# Reading a minibinder's interface with a YigZ family protein

The starting design is a 67-residue minibinder that rests its second and third helices against a YigZ family protein from Eubacteriales. The site consists mostly of loops, with some strand and helix alongside.

Target: MTGYKVPYANAEAEFVEKKSRFVGRMYKVAAPEEANEILAALRKREWDATHHVYAYTLIGGAMRFSDDGEPQGTAGMPTLDVLKREEVFDALCVTTRWFGGTLLGAGGLTRAYAKACKLALDAAGIAVMTPFTQVGITCDYTWLELLRKHLALFDAVEEHAEYGADVMLTVLLPSERFEAFAGHIVDVTNGRVVPARGTEKLFAKKLS

Starting design: RKRELKEEIRRRLEEMEEDIDDDDPNAEALRRKIEFRRKYLEEEADSEEALEKLLNAVEMLEEYYAQ

Folding the sequences together gives this model.
Amino acid sequence: MTGYKVPYANAEAEFVEKKSRFVGRMYKVAAPEEANEILAALRKREWDATHHVYAYTLIGGAMRFSDDGEPQGTAGMPTLDVLKREEVFDALCVTTRWFGGTLLGAGGLTRAYAKACKLALDAAGIAVMTPFTQVGITCDYTWLELLRKHLALFDAVEEHAEYGADVMLTVLLPSERFEAFAGHIVDVTNGRVVPARGTEKLFAKKLS
Amino acid sequence: RKRELKEEIRRRLEEMEEDIDDDDPNAEALRRKIEFRRKYLEEEADSEEALEKLLNAVEMLEEYYAQ
């Protein structure tokens, strides 16, 4: 599975343009309901703002935007366009504006809302949802120390160990490294320990 | 004094609401913003400082939607 880009963290950025204060906020969201809850909370908390403009896109295809009282097409769509151009998913941008008495015009509004979203995304950073594989390893106690020493060689992390007649380890590592890891473990144990591929999960890996 | 300021703010919110063109695509957004300001007026604004903040928020909304 090829990874996709998401915001790395929630973040915000602000600026003033022609006496209006703009605060762009980026959120990582998984569903429309989560985005709606965040928007509703912001509208309640910052009730004195003139507009709370938003856009979101989700990896599943859901997307929405709103101008929230700005002239049609001058706020929500420019915000959505930033997210689409950056190819970032599972992202909600909410831009809050306190009108300061000076109109920006349609072109100025378009640029201001795009700027707010871009700055918020830059502050949030971008991560790639990267596949990781759970691996089951059953071994007798004599292999345990050796296995644990070799986990670090493959960026593998021990999630769980169950101690009974044998030891059962659950290990997590990048899916792309499974074949090399499994082959290495078989080699160093002379075939006595054979890692079993388990479920694959997606984890966010910050894009540098 | 606070009482007179509250009455003035309430009146301005009512006037804005009465002036809304229901066919305006922004009508629902404006109604929501008026409702939040009215809620703050009736439930939260219990000092002159709070009422002055609210008045400013009402004035900015009036100016934006008047132009």

Every structure and binding outcome here comes from prediction, with nothing measured in a laboratory. Each round makes a change to the binder and compares it with the incumbent, the best design so far.

## 1. L54Y

L54, on the binder's third helix, lies against the target's W47. Would an aromatic ring make a better neighbor?

The variant is predicted to bind far worse. Y54 still meets W47, but the surroundings rearrange: the binder's K33 loses its hydrogen bond to the target's H51, and its K53 leaves W47. New salt bridges and a backbone hydrogen bond appear, yet apparently cannot make up for the disturbance of a bulkier side chain.

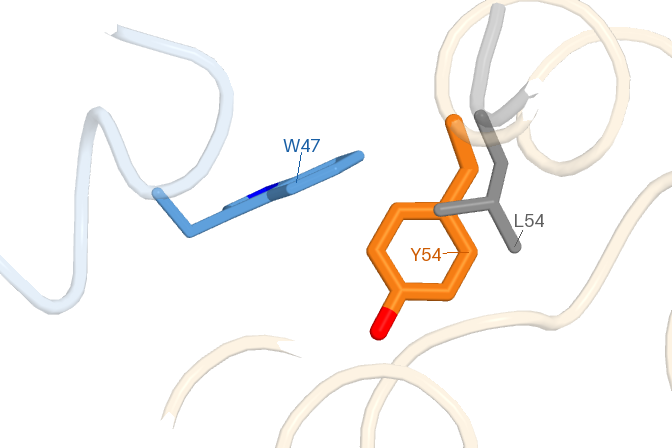
L54Y beside W47, with the old side chain in gray, the new one in orange and target residues in blue. Each close-up shows one of several predicted models, with close polar atoms joined by dashes; the text goes by what most predictions agree on, which may be fewer bonds.

## 2. R32H

R32, on the second helix, forms a salt bridge with the target's D68 but also leans on its like-charged R43. What happens with histidine here?

The calculation strongly disfavors it. H32 keeps no lasting contact with the target. It may relieve the repulsion, but it seems too short to reach either partner.

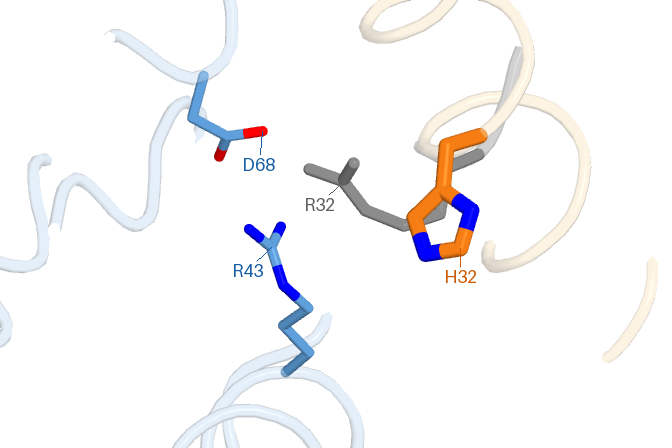
R32H with the target's R43 and D68.

## 3. F36L

F36, on the second helix, nestles against the target's R43, K44 and W47. Can leucine do the same job?

Predicted binding is worse. L36 only grazes R43 and W47, which suggests that this patch needs the broad face of a ring as well as hydrophobicity.

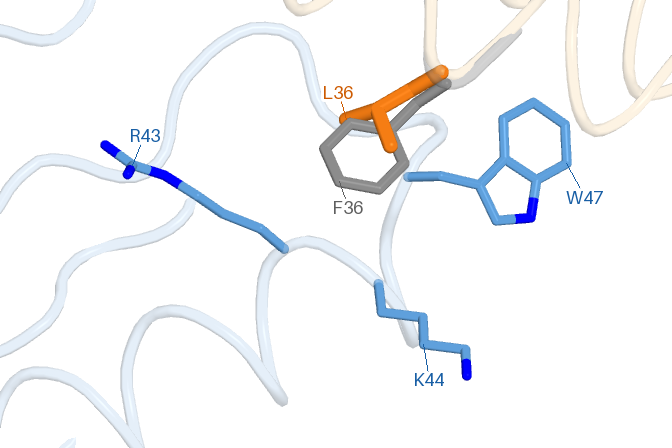
F36L with the target's R43, K44 and W47.

## 4. Y65Q

Near the end of the third helix, Y65 just brushes the target's H51 and G69. How does glutamine compare?

It is favored by the calculation, and Y65Q joins the incumbent. Q65 makes no steady contact with the target, so the contacts do not explain the gain.

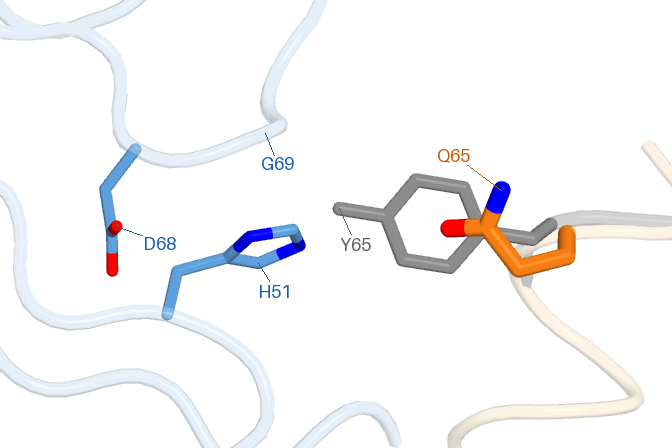
Y65Q near the target's H51, D68 and G69.

## 5. R37Q

From the second helix, R37 hydrogen-bonds to the backbone of the target's W47, D48 and A49, and rests against W47. Can glutamine, another hydrogen-bond donor, stand in?

This design is predicted to bind much worse, and the model cannot place it reliably. Arginine's long reach and multiple donors probably let it hold this loop in a way that a shorter amide cannot.

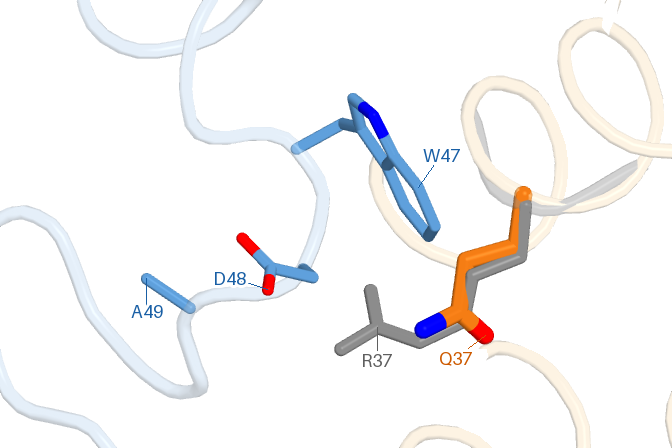
R37Q laid onto the incumbent's pose, with the target's W47, D48 and A49.

## 6. L54P

The binder's L54 still sits against the target's W47. What does proline do in its place?

It is heavily disfavored by the calculation, leaving the binder's position uncertain. Proline lacks the backbone hydrogen a helix needs and may distort this one. Together with round 1, this suggests a need for a medium-sized residue comfortable in a helix.

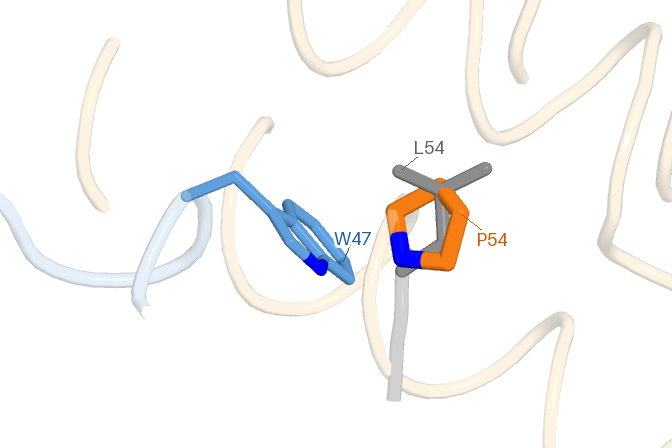
L54P laid onto the incumbent's pose, beside the target's W47.

## 7. Y64F

Y64, on the third helix, touches the target's T50, H51 and F99 and hydrogen-bonds to its E70. Does the hydroxyl matter?

Without it, the binder is predicted to bind worse. F64 keeps the packing but cannot bond to E70, making that missing bond the likely cost.

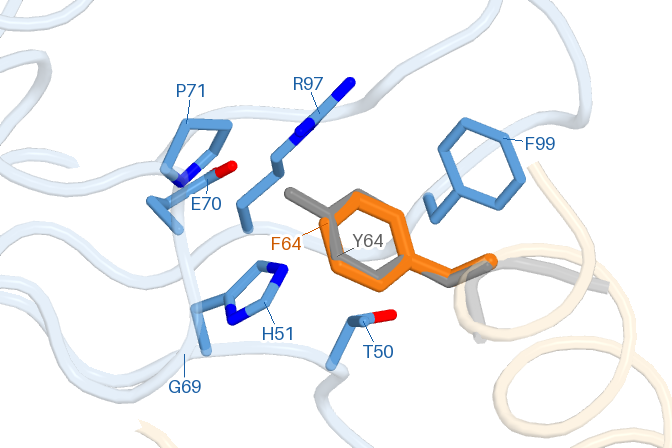
Y64F amid target residues including T50, H51, E70 and F99.

## 8. K33L

K33, on the second helix, hydrogen-bonds to the target's H51 and to the backbone of T50 and D68. Could a hydrophobic residue fill this spot?

Predicted binding becomes far worse, and no dependable arrangement of the complex emerges. Leucine's side chain has no donor, so it presumably leaves these polar groups without a partner.

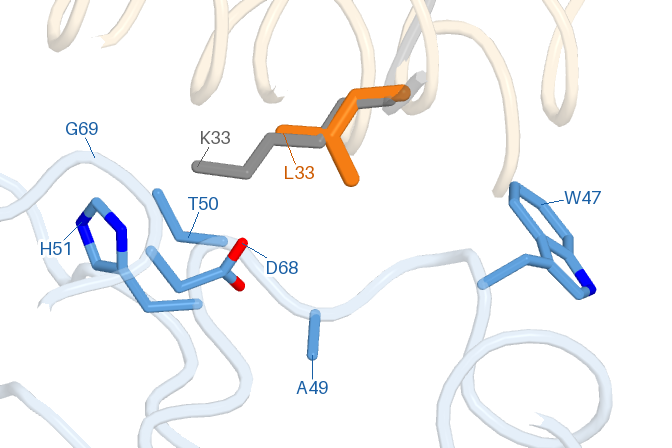
K33L laid onto the incumbent's pose, with target residues including T50, H51 and D68.

## 9. A29K

A29, on the second helix, sits against the target's acidic D68. What if it becomes a positively charged lysine?

The calculation disfavors this by a wide margin and yields no trustworthy placement. Although the charges are complementary, the helix probably passes too close to the loop to accommodate a long side chain.

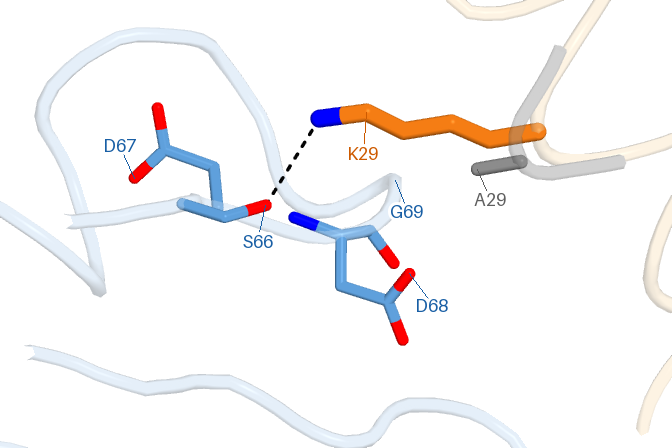
A29K beside the target's S66, D67, D68 and G69.

## 10. F36Q

The binder's F36 covers the target's R43, K44 and W47. How does a polar side chain fare there?

It is predicted to bind worse. Q36 hydrogen-bonds to the backbone of R43, but the ring's packing is gone, and the binder's A57 loses touch with W47. As with leucine, the replacement seems to offer too little surface.

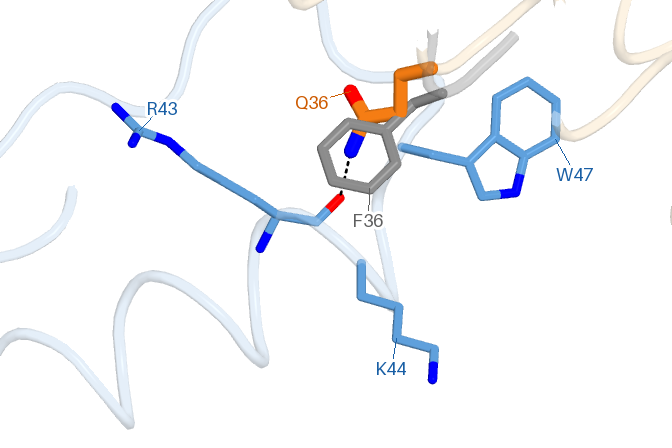
F36Q with the target's R43, K44 and W47.

## 11. R32Y

The binder's R32 pairs with the target's D68 while lying close to the positive R43. What would tyrosine make of these two neighbors?

This variant is predicted to bind better and becomes the incumbent, now carrying R32Y+Y65Q. Y32 contacts and hydrogen-bonds to both R43 and D68, while the binder's K33 gains a salt bridge to D68 and contact with T50. Tyrosine likely removes the repulsion while keeping the reach that histidine lacked.

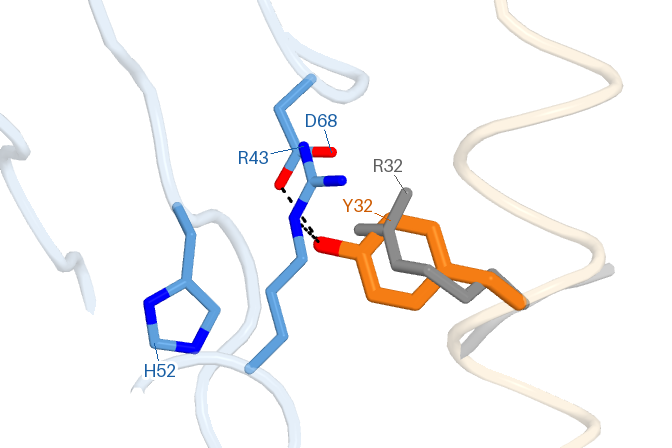
R32Y with the target's R43, H52 and D68.

## 12. P25L

P25, in a binder loop, only skims the target's Q72. Does leucine make a difference?

Predicted binding is about the same, so the incumbent stays. L25 is just as loosely associated with Q72, although the binder's R37 adds contact with the target's D48. This position appears peripheral.

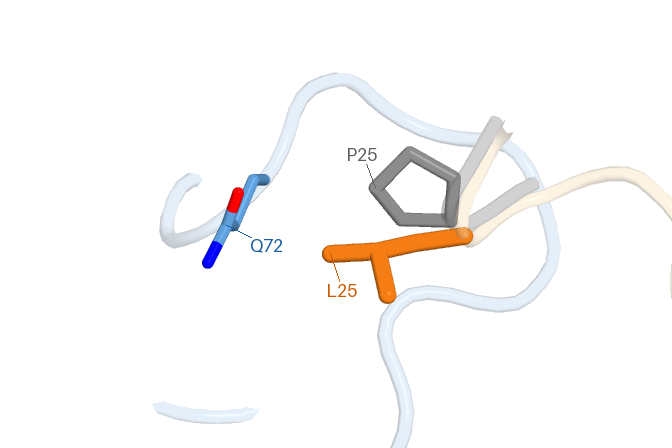
P25L near the target's Q72.

## 13. A57D

A57, on the third helix, fits against the target's W47 and D48. How is aspartate received?

The calculation strongly disfavors it. D57 hardly reaches either residue, and the binder shifts: its K33 and Y64 come away from the target's T50, and its K53 from W47. A larger, negative group beside D48 plausibly pushes the surfaces apart.

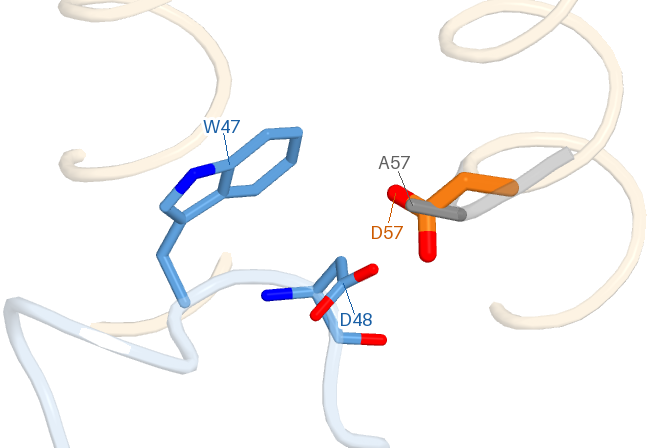
A57D with the target's W47 and D48.

## 14. Y64K

The binder's Y64 rests on the target's T50, H51 and F99 and bonds to E70. Would lysine suit that acidic partner?

The design is predicted to bind far worse. K64 keeps the packing partners, forms a salt bridge with E70 and hydrogen-bonds to H51, but it also approaches the target's positive R97. The binder's K33 loses contact with T50, and its K53 with W47. Repulsion and the missing ring may outweigh the new bonds.

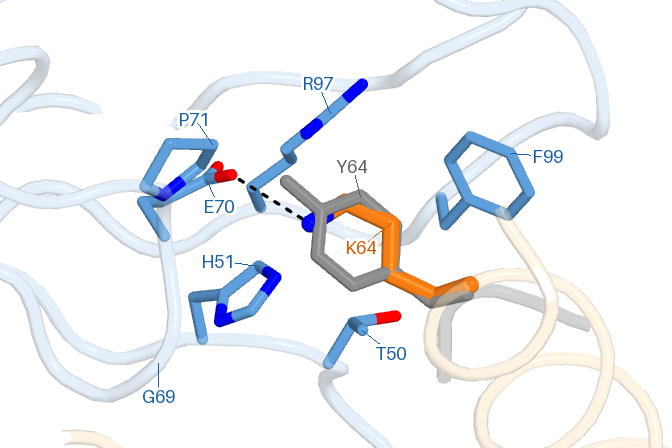
Y64K amid target residues including H51, E70, R97 and F99.

## 15. Y40M

Y40, on the second helix, lies against the target's W47. Can flexible methionine take its place?

It is sharply disfavored by the calculation. M40 still touches W47, but the binder's K53 leaves that residue and its M60 leaves the target's F99. The rigid ring may help seat both helices.

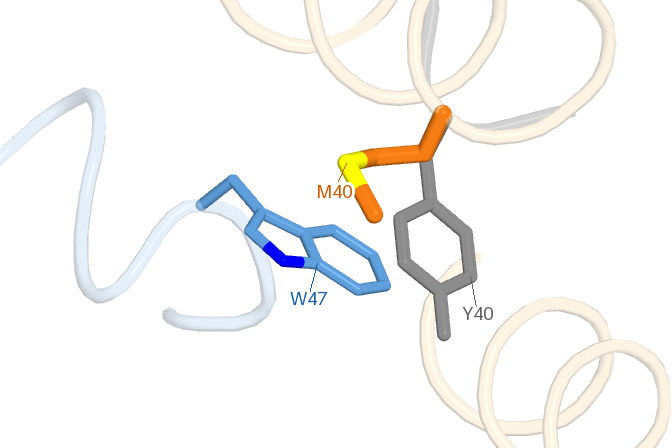
Y40M beside the target's W47.

## What this target wants

The best design is R32Y+Y65Q. It has a confidently modelled interface and is predicted to bind better than the starting design.

Final design: RKRELKEEIRRRLEEMEEDIDDDDPNAEALRYKIEFRRKYLEEEADSEEALEKLLNAVEMLEEYQAQ

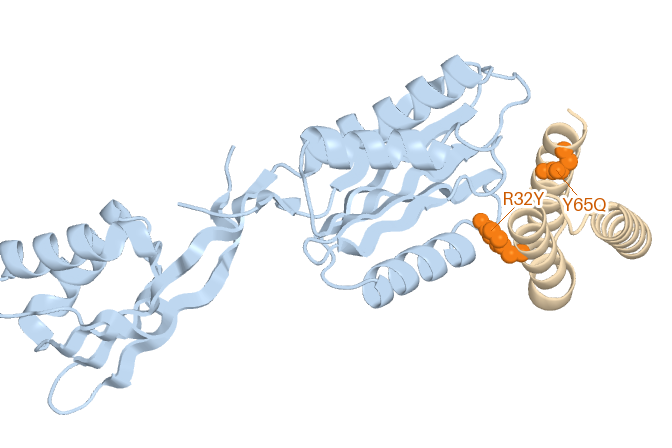
The whole final complex, with the target in pale blue, the binder in pale orange and the side chains that differ from the start as orange spheres.

Around the target's W47, the predictions favor aromatic rings at binder positions 36 and 40, leucine at 54 and a small alanine at 57. Alanine is also preferred to lysine at 29, close to the target's D68.

For the polar contacts, they favor long, positive donors at the binder's K33 and R37, which reach the target's backbone. Tyrosine is the preferred residue at 32, between the target's R43 and D68, and at 64, where it combines packing with a bond to E70. At the rim, glutamine is favored over tyrosine at 65 for unclear reasons, and position 25 accepts proline or leucine.

The predictions discourage crowding close-fitting positions, putting proline within the third helix, giving up interface rings or backbone hydrogen bonds, and placing like charges near the target's R43, D48 or R97. A potential salt bridge is not enough by itself: the side chain must also suit the space and its other neighbors.